The binder covers a stretch of β-strand surface and the neighbouring loops on a fibronectin type-III domain-containing protein from Saprolegniaceae. A valine-rich strand runs through this site, with polar side chains beside it and an acidic loop at one end.

Target sequence: MAVAPPRCVGRTEVSIDMEIDEFSNEVSYVFQYKQPHEKWDDAVAVVAPQPRAILDDLNPTCTYHIRVQATTKATGAVAYSEAVAVDTEVPGCTPSPTCTIL

The binder is a 125-residue nanobody, numbered sequentially along its chain rather than by an antibody scheme.

Starting sequence: DVQLVESGGGSVQAGGSLRLSCAASGKPLSSVATGWFRQAPGKEREGVAAGLFRYGLIYYADSVKGRFTVSLDNAENTVYLQMNSLKPEDTALYYCAASNSPYTFSFRPKNYDYWGQGTQVTVSS

In silico complex, binder last:
Amino acid sequence: MAVAPPRCVGRTEVSIDMEIDEFSNEVSYVFQYKQPHEKWDDAVAVVAPQPRAILDDLNPTCTYHIRVQATTKATGAVAYSEAVAVDTEVPGCTPSPTCTIL
Amino acid sequence: DVQLVESGGGSVQAGGSLRLSCAASGKPLSSVATGWFRQAPGKEREGVAAGLFRYGLIYYADSVKGRFTVSLDNAENTVYLQMNSLKPEDTALYYCAASNSPYTFSFRPKNYDYWGQGTQVTVSS
Repeated sequence: MAVAPPRCVGRTEVSIDMEIDEFSNEVSYVFQYKQPHEKWDDAVAVVAPQPRAILDDLNPTCTYHIRVQATTKATGAVAYSEAVAVDTEVPGCTPSPTCTIL
Repeated sequence: DVQLVESGGGSVQAGGSLRLSCAASGKPLSSVATGWFRQAPGKEREGVAAGLFRYGLIYYADSVKGRFTVSLDNAENTVYLQMNSLKPEDTALYYCAASNSPYTFSFRPKNYDYWGQGTQVTVSS
């Protein structure tokens, strides 16, 4: 099973709004996200019962790597999308060490 | 609000088994994210297993895959950690944790709102 990378449809300083293309009710979807230096084993998982989900409680001015784990309900087969990189927004002030998180 | 009480810890020889229990009050564990964490002396608290029973999703740390199993008894509102093939490096204080989020789970302690007091597991060689 091939899984298209998820698509960023919005973002704020502390959230990223993601969408799953070609969503199927025969598949269970979980977003996984992490910062670049973190391992996928430590990624945060967010269940997506609908095509769109908000990844919230994020750090501003940070890059997040986001992928989708898809599980076919009938067979239990698991596939992962390619990851996408999405930055949260800057707080609207001049960047400084206290405003930059890696 | 939510109270979590762990039990079932103890001492066992390497290769042995233990079953930990986490009894919850206040909210059904089937409606929240649940996790098992452990902390050895001088180390950071680390995730062992976490997931959402409502969606049938449980993730395990690589170090325990195939040896540890999580299950839920809805009638008793109790989650279990079955630990088989125990090793000395499994020695730690084990915590049960729960979150208010119905969709989000992780191995990150900061994502959990409620914690038990812990139960000690000691594995001797």

All structures here are computed, and every effect on binding is a judgement from how the modelled interface scores, not a measurement.

At the start, the binder's CDR3 lies along the target strand from V44 to V47. Binder Y103 and F105 make backbone-to-backbone hydrogen bonds with target V47 and A45, and their side chains rest on P49 and A45. Binder T104 and S106 sit against target V46 and V44, while R108 reaches the acidic loop. In CDR2, L52 and Y55 cover target V47, and Y59 hydrogen-bonds to target Q32 and Q69. Each design is compared with the parent sequence, the best one so far, and all replacements are in the binder.

The first design, L57I+F107R, is predicted to improve binding. CDR2 position 57 only grazes target V30 and V47 with either side chain. In CDR3, F107 hardly reaches target D41, whereas R107 lies against it, hydrogen-bonds to its backbone and forms salt bridges with D41 and D42. A positive charge suits this acidic loop and is the likelier source of the gain, although neither replacement is tested alone. Both enter the parent sequence.

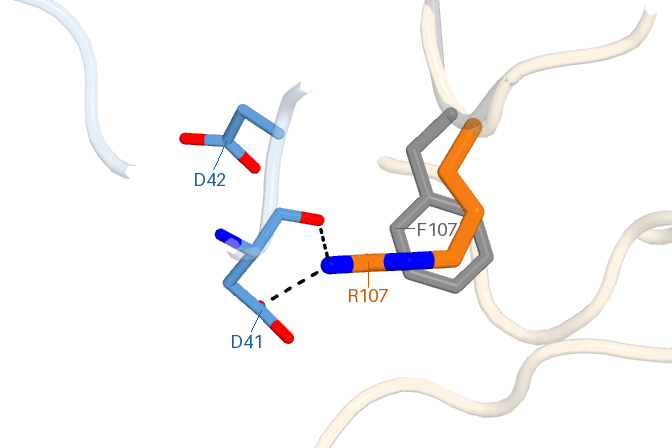
F107R beside target D41 and D42, with the old side chain in gray, the new one in orange and target residues in blue. Throughout, dashed lines are the polar contacts of just the one model drawn; the text follows the consensus of the predictions, so the two can differ.

Y55R+T104I scores far below the parent sequence. R55 still lies on target V47 and I104 on V46, so the contacts do not explain the drop. Possibly a flexible, charged arginine covers valine less well than an aromatic ring does.

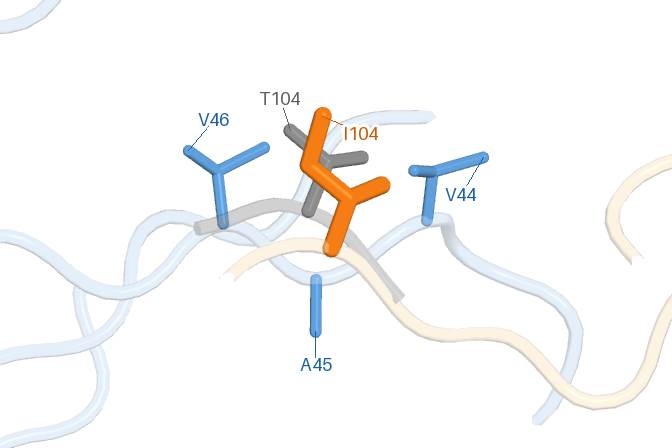
T104I with target V44, A45 and V46.

Y55P+S106E is predicted to be severely damaging. The parent's Y55 and S106 contact target V47 and V44, but this design has no reliable modelled pose, so new contacts cannot be read. Proline may distort CDR2, and glutamate brings negative charge close to an acidic loop.

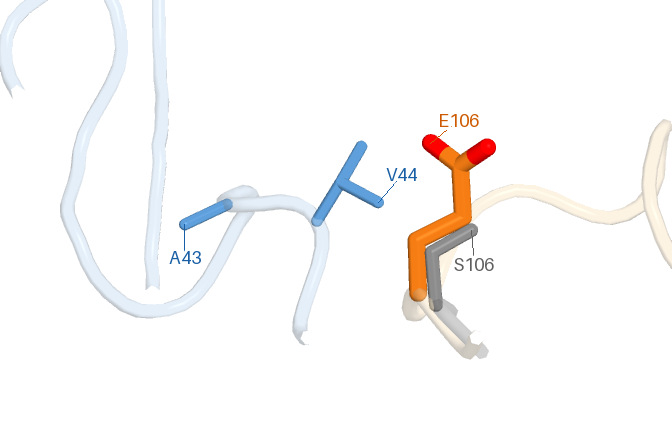
S106E near target A43 and V44.

With Y55I+R108Y, predicted affinity falls steeply, and the model cannot place the binder with confidence. Besides the ring on target V47, the design gives up an arginine with several jobs: R108 forms a salt bridge with target E38, hydrogen-bonds to the D42 backbone and leans on V44. Tyrosine cannot supply that charge.

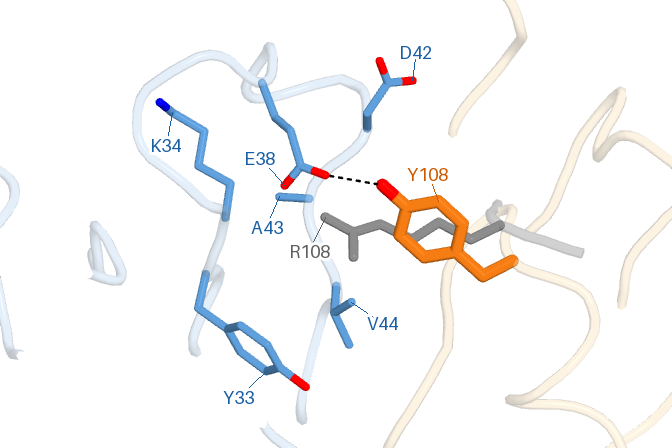
R108Y among target Y33, K34, E38, D42, A43 and V44.

Y55G+Y59K is predicted to impair binding greatly. Glycine has no side chain to lay on target V47. The parent's Y59 hydrogen-bonds to target Q32 and Q69 and rests against A45 and Q69, whereas K59 makes just a hydrogen bond to the A43 backbone. Either of these CDR2 losses could be costly.

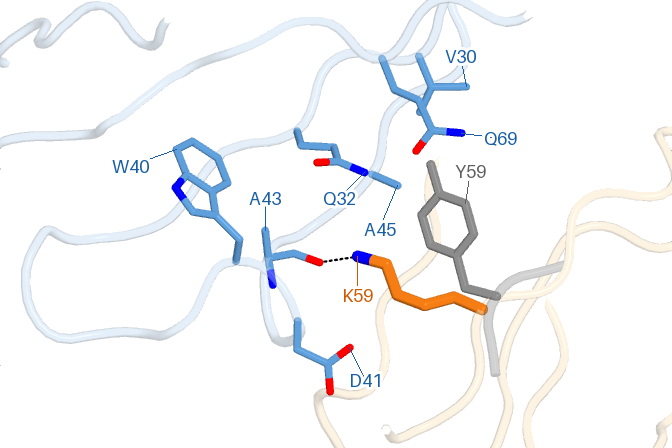
Y59K with target V30, Q32, W40, D41, A43, A45 and Q69.

Y59H+F105M scores below the parent sequence. Histidine is shorter than tyrosine and holds no lasting contact with the target, leaving both glutamines without their binder partner. M105 keeps the backbone hydrogen bond to target A45 but loses the phenylalanine's packing there. Backbone pairing can thus survive a replacement while the side-chain fit is lost.

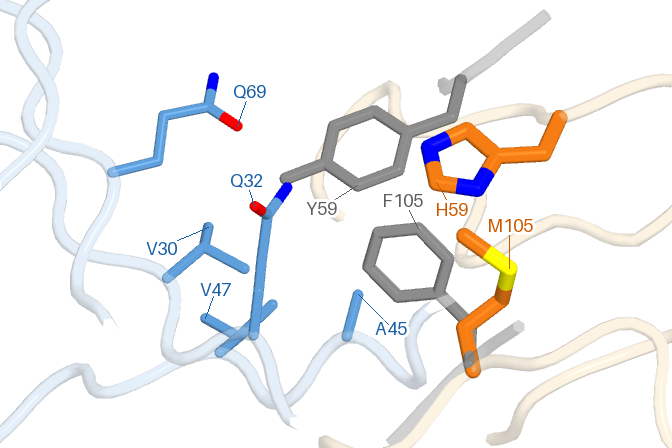
Y59H+F105M with target V30, Q32, A45, V47 and Q69.

T104W+R107Y is predicted to be strongly deleterious. It puts a bulky ring where threonine meets target V46 and removes the charge that pairs with target D41 and D42. No dependable pose emerges, so crowding and lost attraction are only plausible causes.

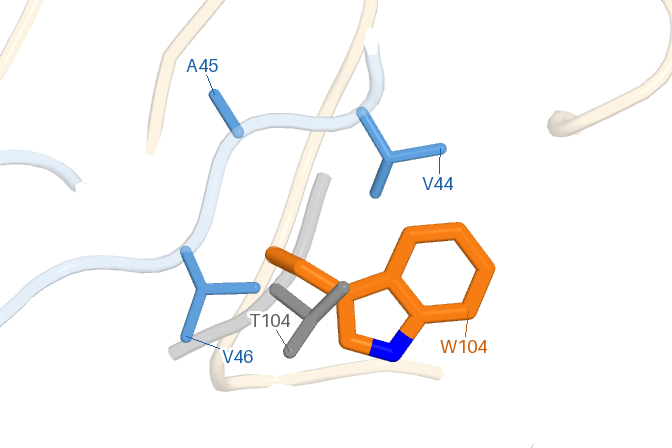
T104W beside target V44, A45 and V46.

For Y55T+T104Y, predicted affinity falls sharply. T55 only brushes target V47. Y104 stays on target V46 and adds hydrogen bonds to target D56 and the I54 backbone. Elsewhere, binder I57 gains contact with target V30, and framework D62 and K65 form salt bridges with target K39 and D41. However, binder L52 leaves target V47 and Y59 loses its bond to Q69. This suggests a shifted binder whose new contacts do not repay the old ones.

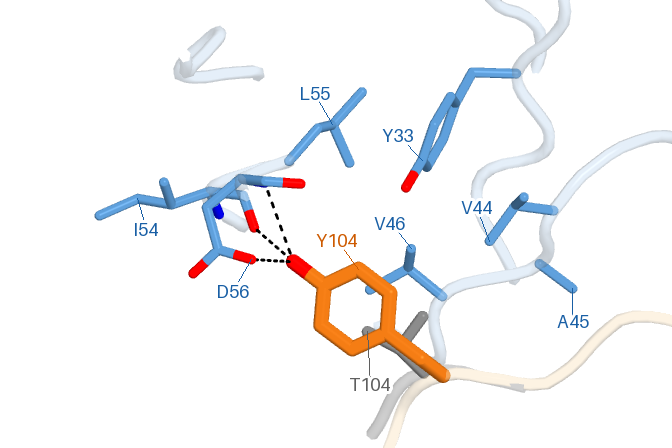
T104Y with target Y33, V44, A45, V46, I54, L55 and D56.

Y55H+Y59F scores far below the parent sequence. H55 still touches target V47, as binder Y103 now does too. F59 lacks only the tyrosine hydroxyl, yet it loses both glutamine hydrogen bonds and all stable contact, suggesting that the hydroxyl holds the ring in place. Binder R108 also lets go of target V44 and the D42 backbone.

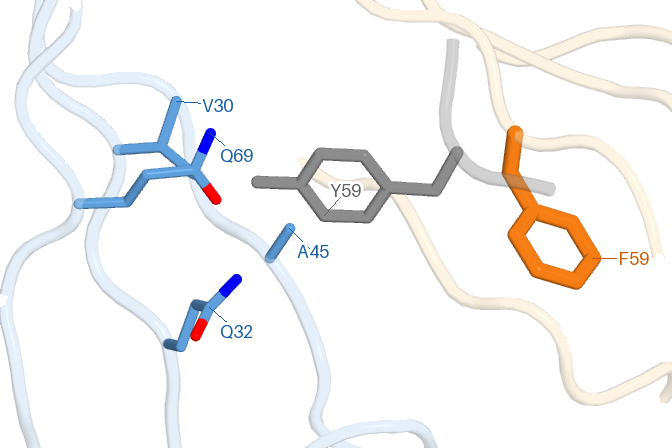
Y59F near target V30, Q32, A45 and Q69.

F53L+G56N is predicted to be beneficial. Neither CDR2 position makes a persistent target contact before or after. Nearby, binder I57 now settles on target V30 as well as V47, while R107 loses its salt bridge to target D42 and keeps the one to D41. The gain may come indirectly, through the shape of CDR2. Both replacements join the parent sequence.

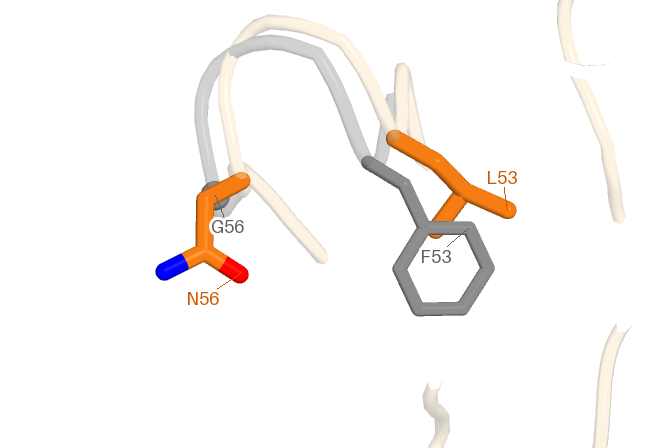
F53L+G56N, with no target residue close enough to be drawn.

R107L+R108K is predicted to impair binding. Leucine loses the salt bridge and backbone hydrogen bond to target D41. K108 stays positive and pairs with target D42, but gives up the arginine's contacts with E38, V44 and the D42 backbone. Lysine's single amino group offers fewer ways to hydrogen-bond than arginine's broad guanidinium group.

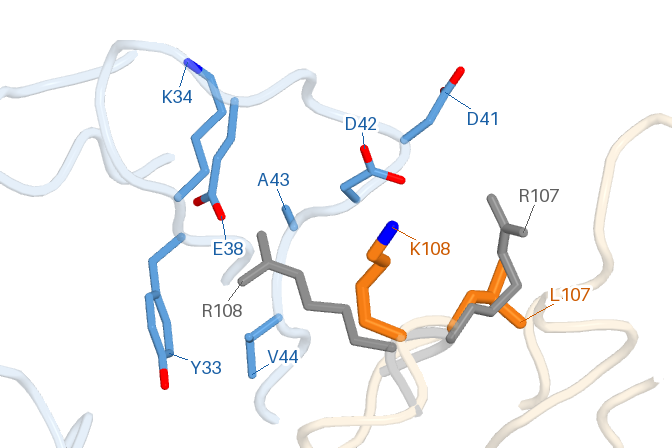
R107L+R108K among target Y33, K34, E38, D41, D42, A43 and V44.

I57W+N111K is predicted to be highly damaging. W57 keeps target V47 but loses V30. In CDR3, N111 skims target V44, and K111 adds only faint contact with target Y33 and D57. Although binder R107 regains its bridge to target D42, binder Y55, Y59 and Y103 lose their packing on V47, Q69 and P49, respectively. The large tryptophan may be prying its neighbours away.

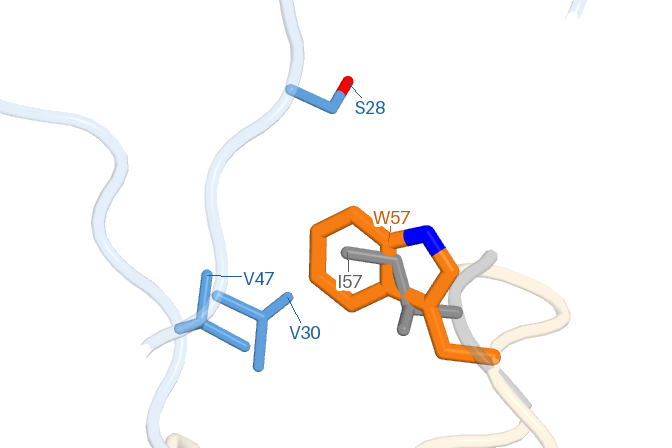
I57W with target S28, V30 and V47.

S106G+R107E scores far below the parent sequence, and its pose is too uncertain to interpret. Glycine removes the side chain that meets target V44 and may loosen CDR3. Glutamate reverses the charge facing target D41, presumably turning attraction into repulsion.

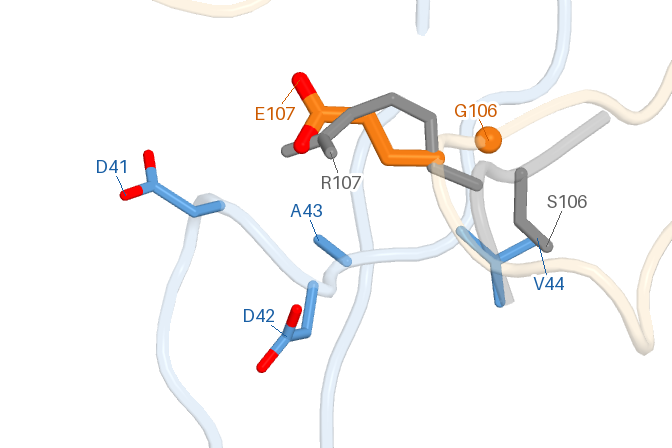
S106G+R107E beside target D41, D42, A43 and V44.

Under Y55N+Y59W, predicted affinity falls a long way. N55 no longer holds target V47, and binder I57 slips off V30. W59 lies against target Q32, A43 and A45 but makes neither glutamine hydrogen bond. A larger aromatic surface apparently does not make up for what the two tyrosines provide.

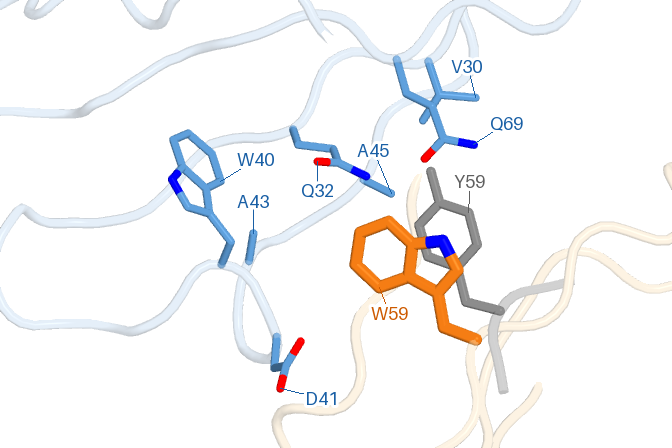
Y59W with target V30, Q32, W40, D41, A43, A45 and Q69.

R107H+R108N is predicted to impair binding severely. H107 retains the hydrogen bond to the target D41 backbone but not the salt bridge, and the short N108 loses all of the arginine's contacts. Binder Y59 gains contact with target V30, which seems little compensation for leaving the acidic loop without either positive partner.

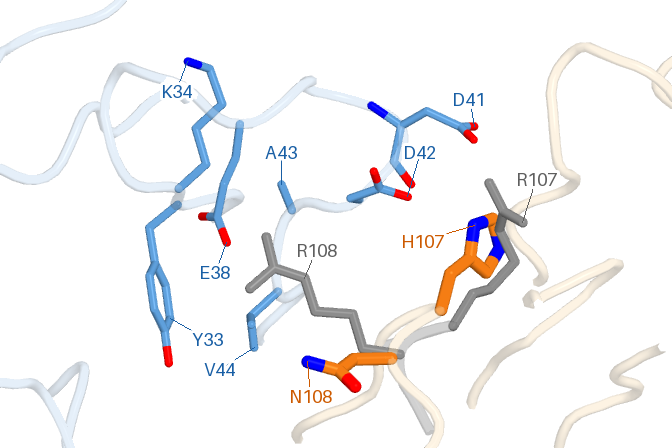
R107H+R108N among target Y33, K34, E38, D41, D42, A43 and V44.

R107L+R108L is predicted to be deleterious. L107 only grazes target D41 and L108 rests on D42, so the arginines' salt bridges and hydrogen bonds are gone. Leucine can touch these acidic residues but cannot complement their charge. The contacts do not clearly explain why this costs less than the histidine and asparagine pair.

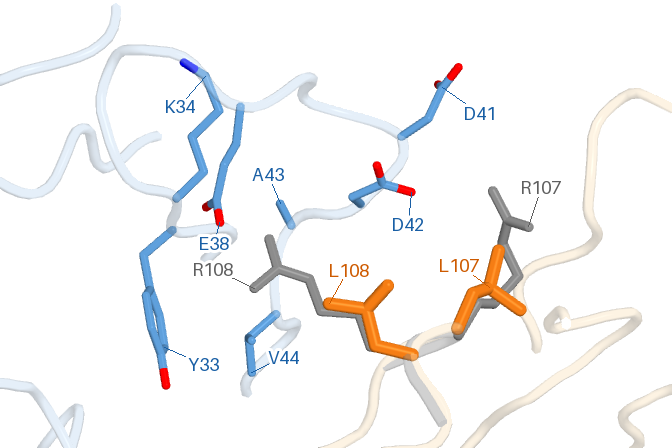
R107L+R108L among target Y33, K34, E38, D41, D42, A43 and V44.

P28N+L52I is predicted to be advantageous. Position 28, in CDR1, stays out of regular contact with the target, and I52 sits on target V47 as leucine does. The contacts leave the gain unexplained, though a snugger β-branched side chain or a more relaxed CDR1 could contribute. Both replacements pass into the parent sequence.

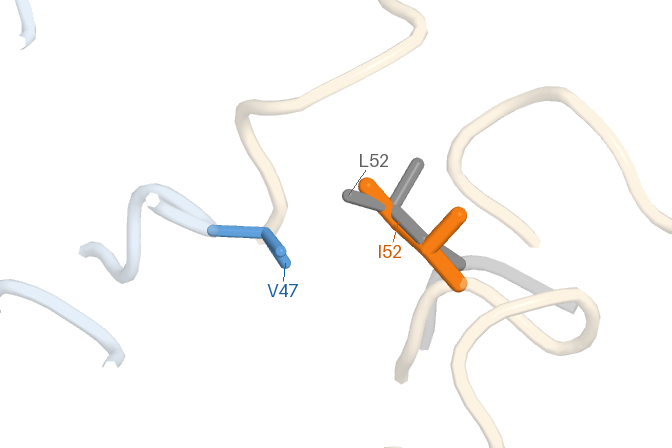
L52I against target V47.

Y103F+R107N is predicted to be neutral. F103 preserves the backbone pairing with target V47 and the contact with P49, so the tyrosine hydroxyl looks dispensable here. N107 loses the salt bridge but keeps the hydrogen bond to the target D41 backbone and adds one to D42, while binder R108 loses its packing on target V44. Hydrogen bonds may be able to stand in for charge at 107 when R108 remains. The parent sequence is unchanged.

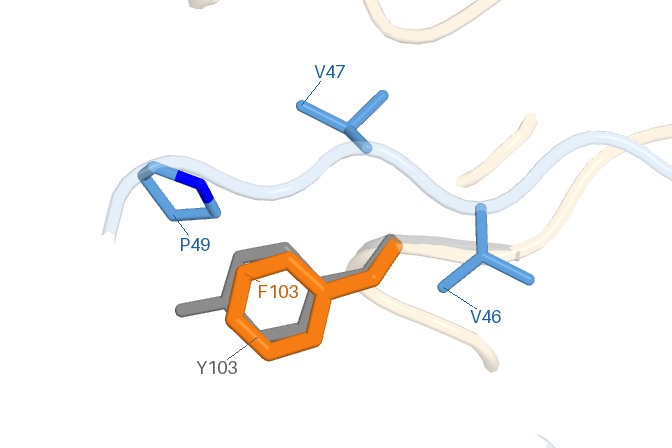
Y103F with target V46, V47 and P49.

The best design overall is P28N+L52I+F53L+G56N+L57I+F107R. It scores far above the starting nanobody, and its interface is modelled with confidence.

Final sequence: DVQLVESGGGSVQAGGSLRLSCAASGKNLSSVATGWFRQAPGKEREGVAAGILRYNIIYYADSVKGRFTVSLDNAENTVYLQMNSLKPEDTALYYCAASNSPYTFSRRPKNYDYWGQGTQVTVSS

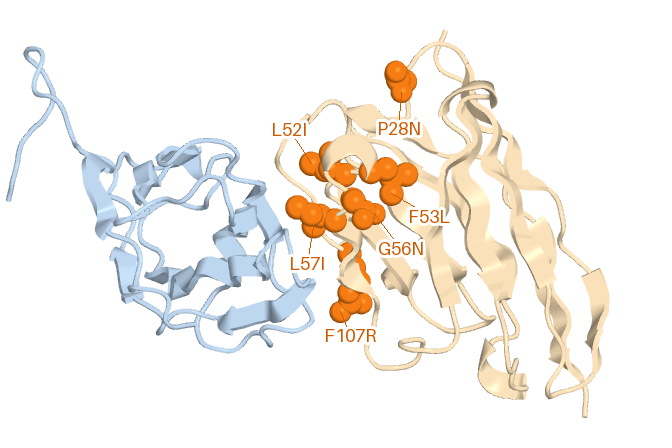
The whole final complex, with the target in pale blue, the binder in pale orange and side chains that differ from the start as orange spheres.

For this target, the predictions favor a CDR3 that pairs its backbone with target A45 and V47, with aromatic side chains at binder 103 and 105 and the small T104 and S106 against target V46 and V44. In CDR2, they favor isoleucines at 52 and 57 and tyrosine at 55 to cover target V47 and V30, with Y59 presenting its hydroxyl to target Q32 and Q69. At the acidic loop, they favor arginine at binder 108 for target E38 and D42, and arginine or possibly asparagine at 107 for target D41.

They argue against bulky rings at binder 57 and 104, negative charge at 106 or 107, and giving up Y55, Y59 or R108. Because replacements come in pairs, these are patterns across designs, and no single residue's effect is isolated.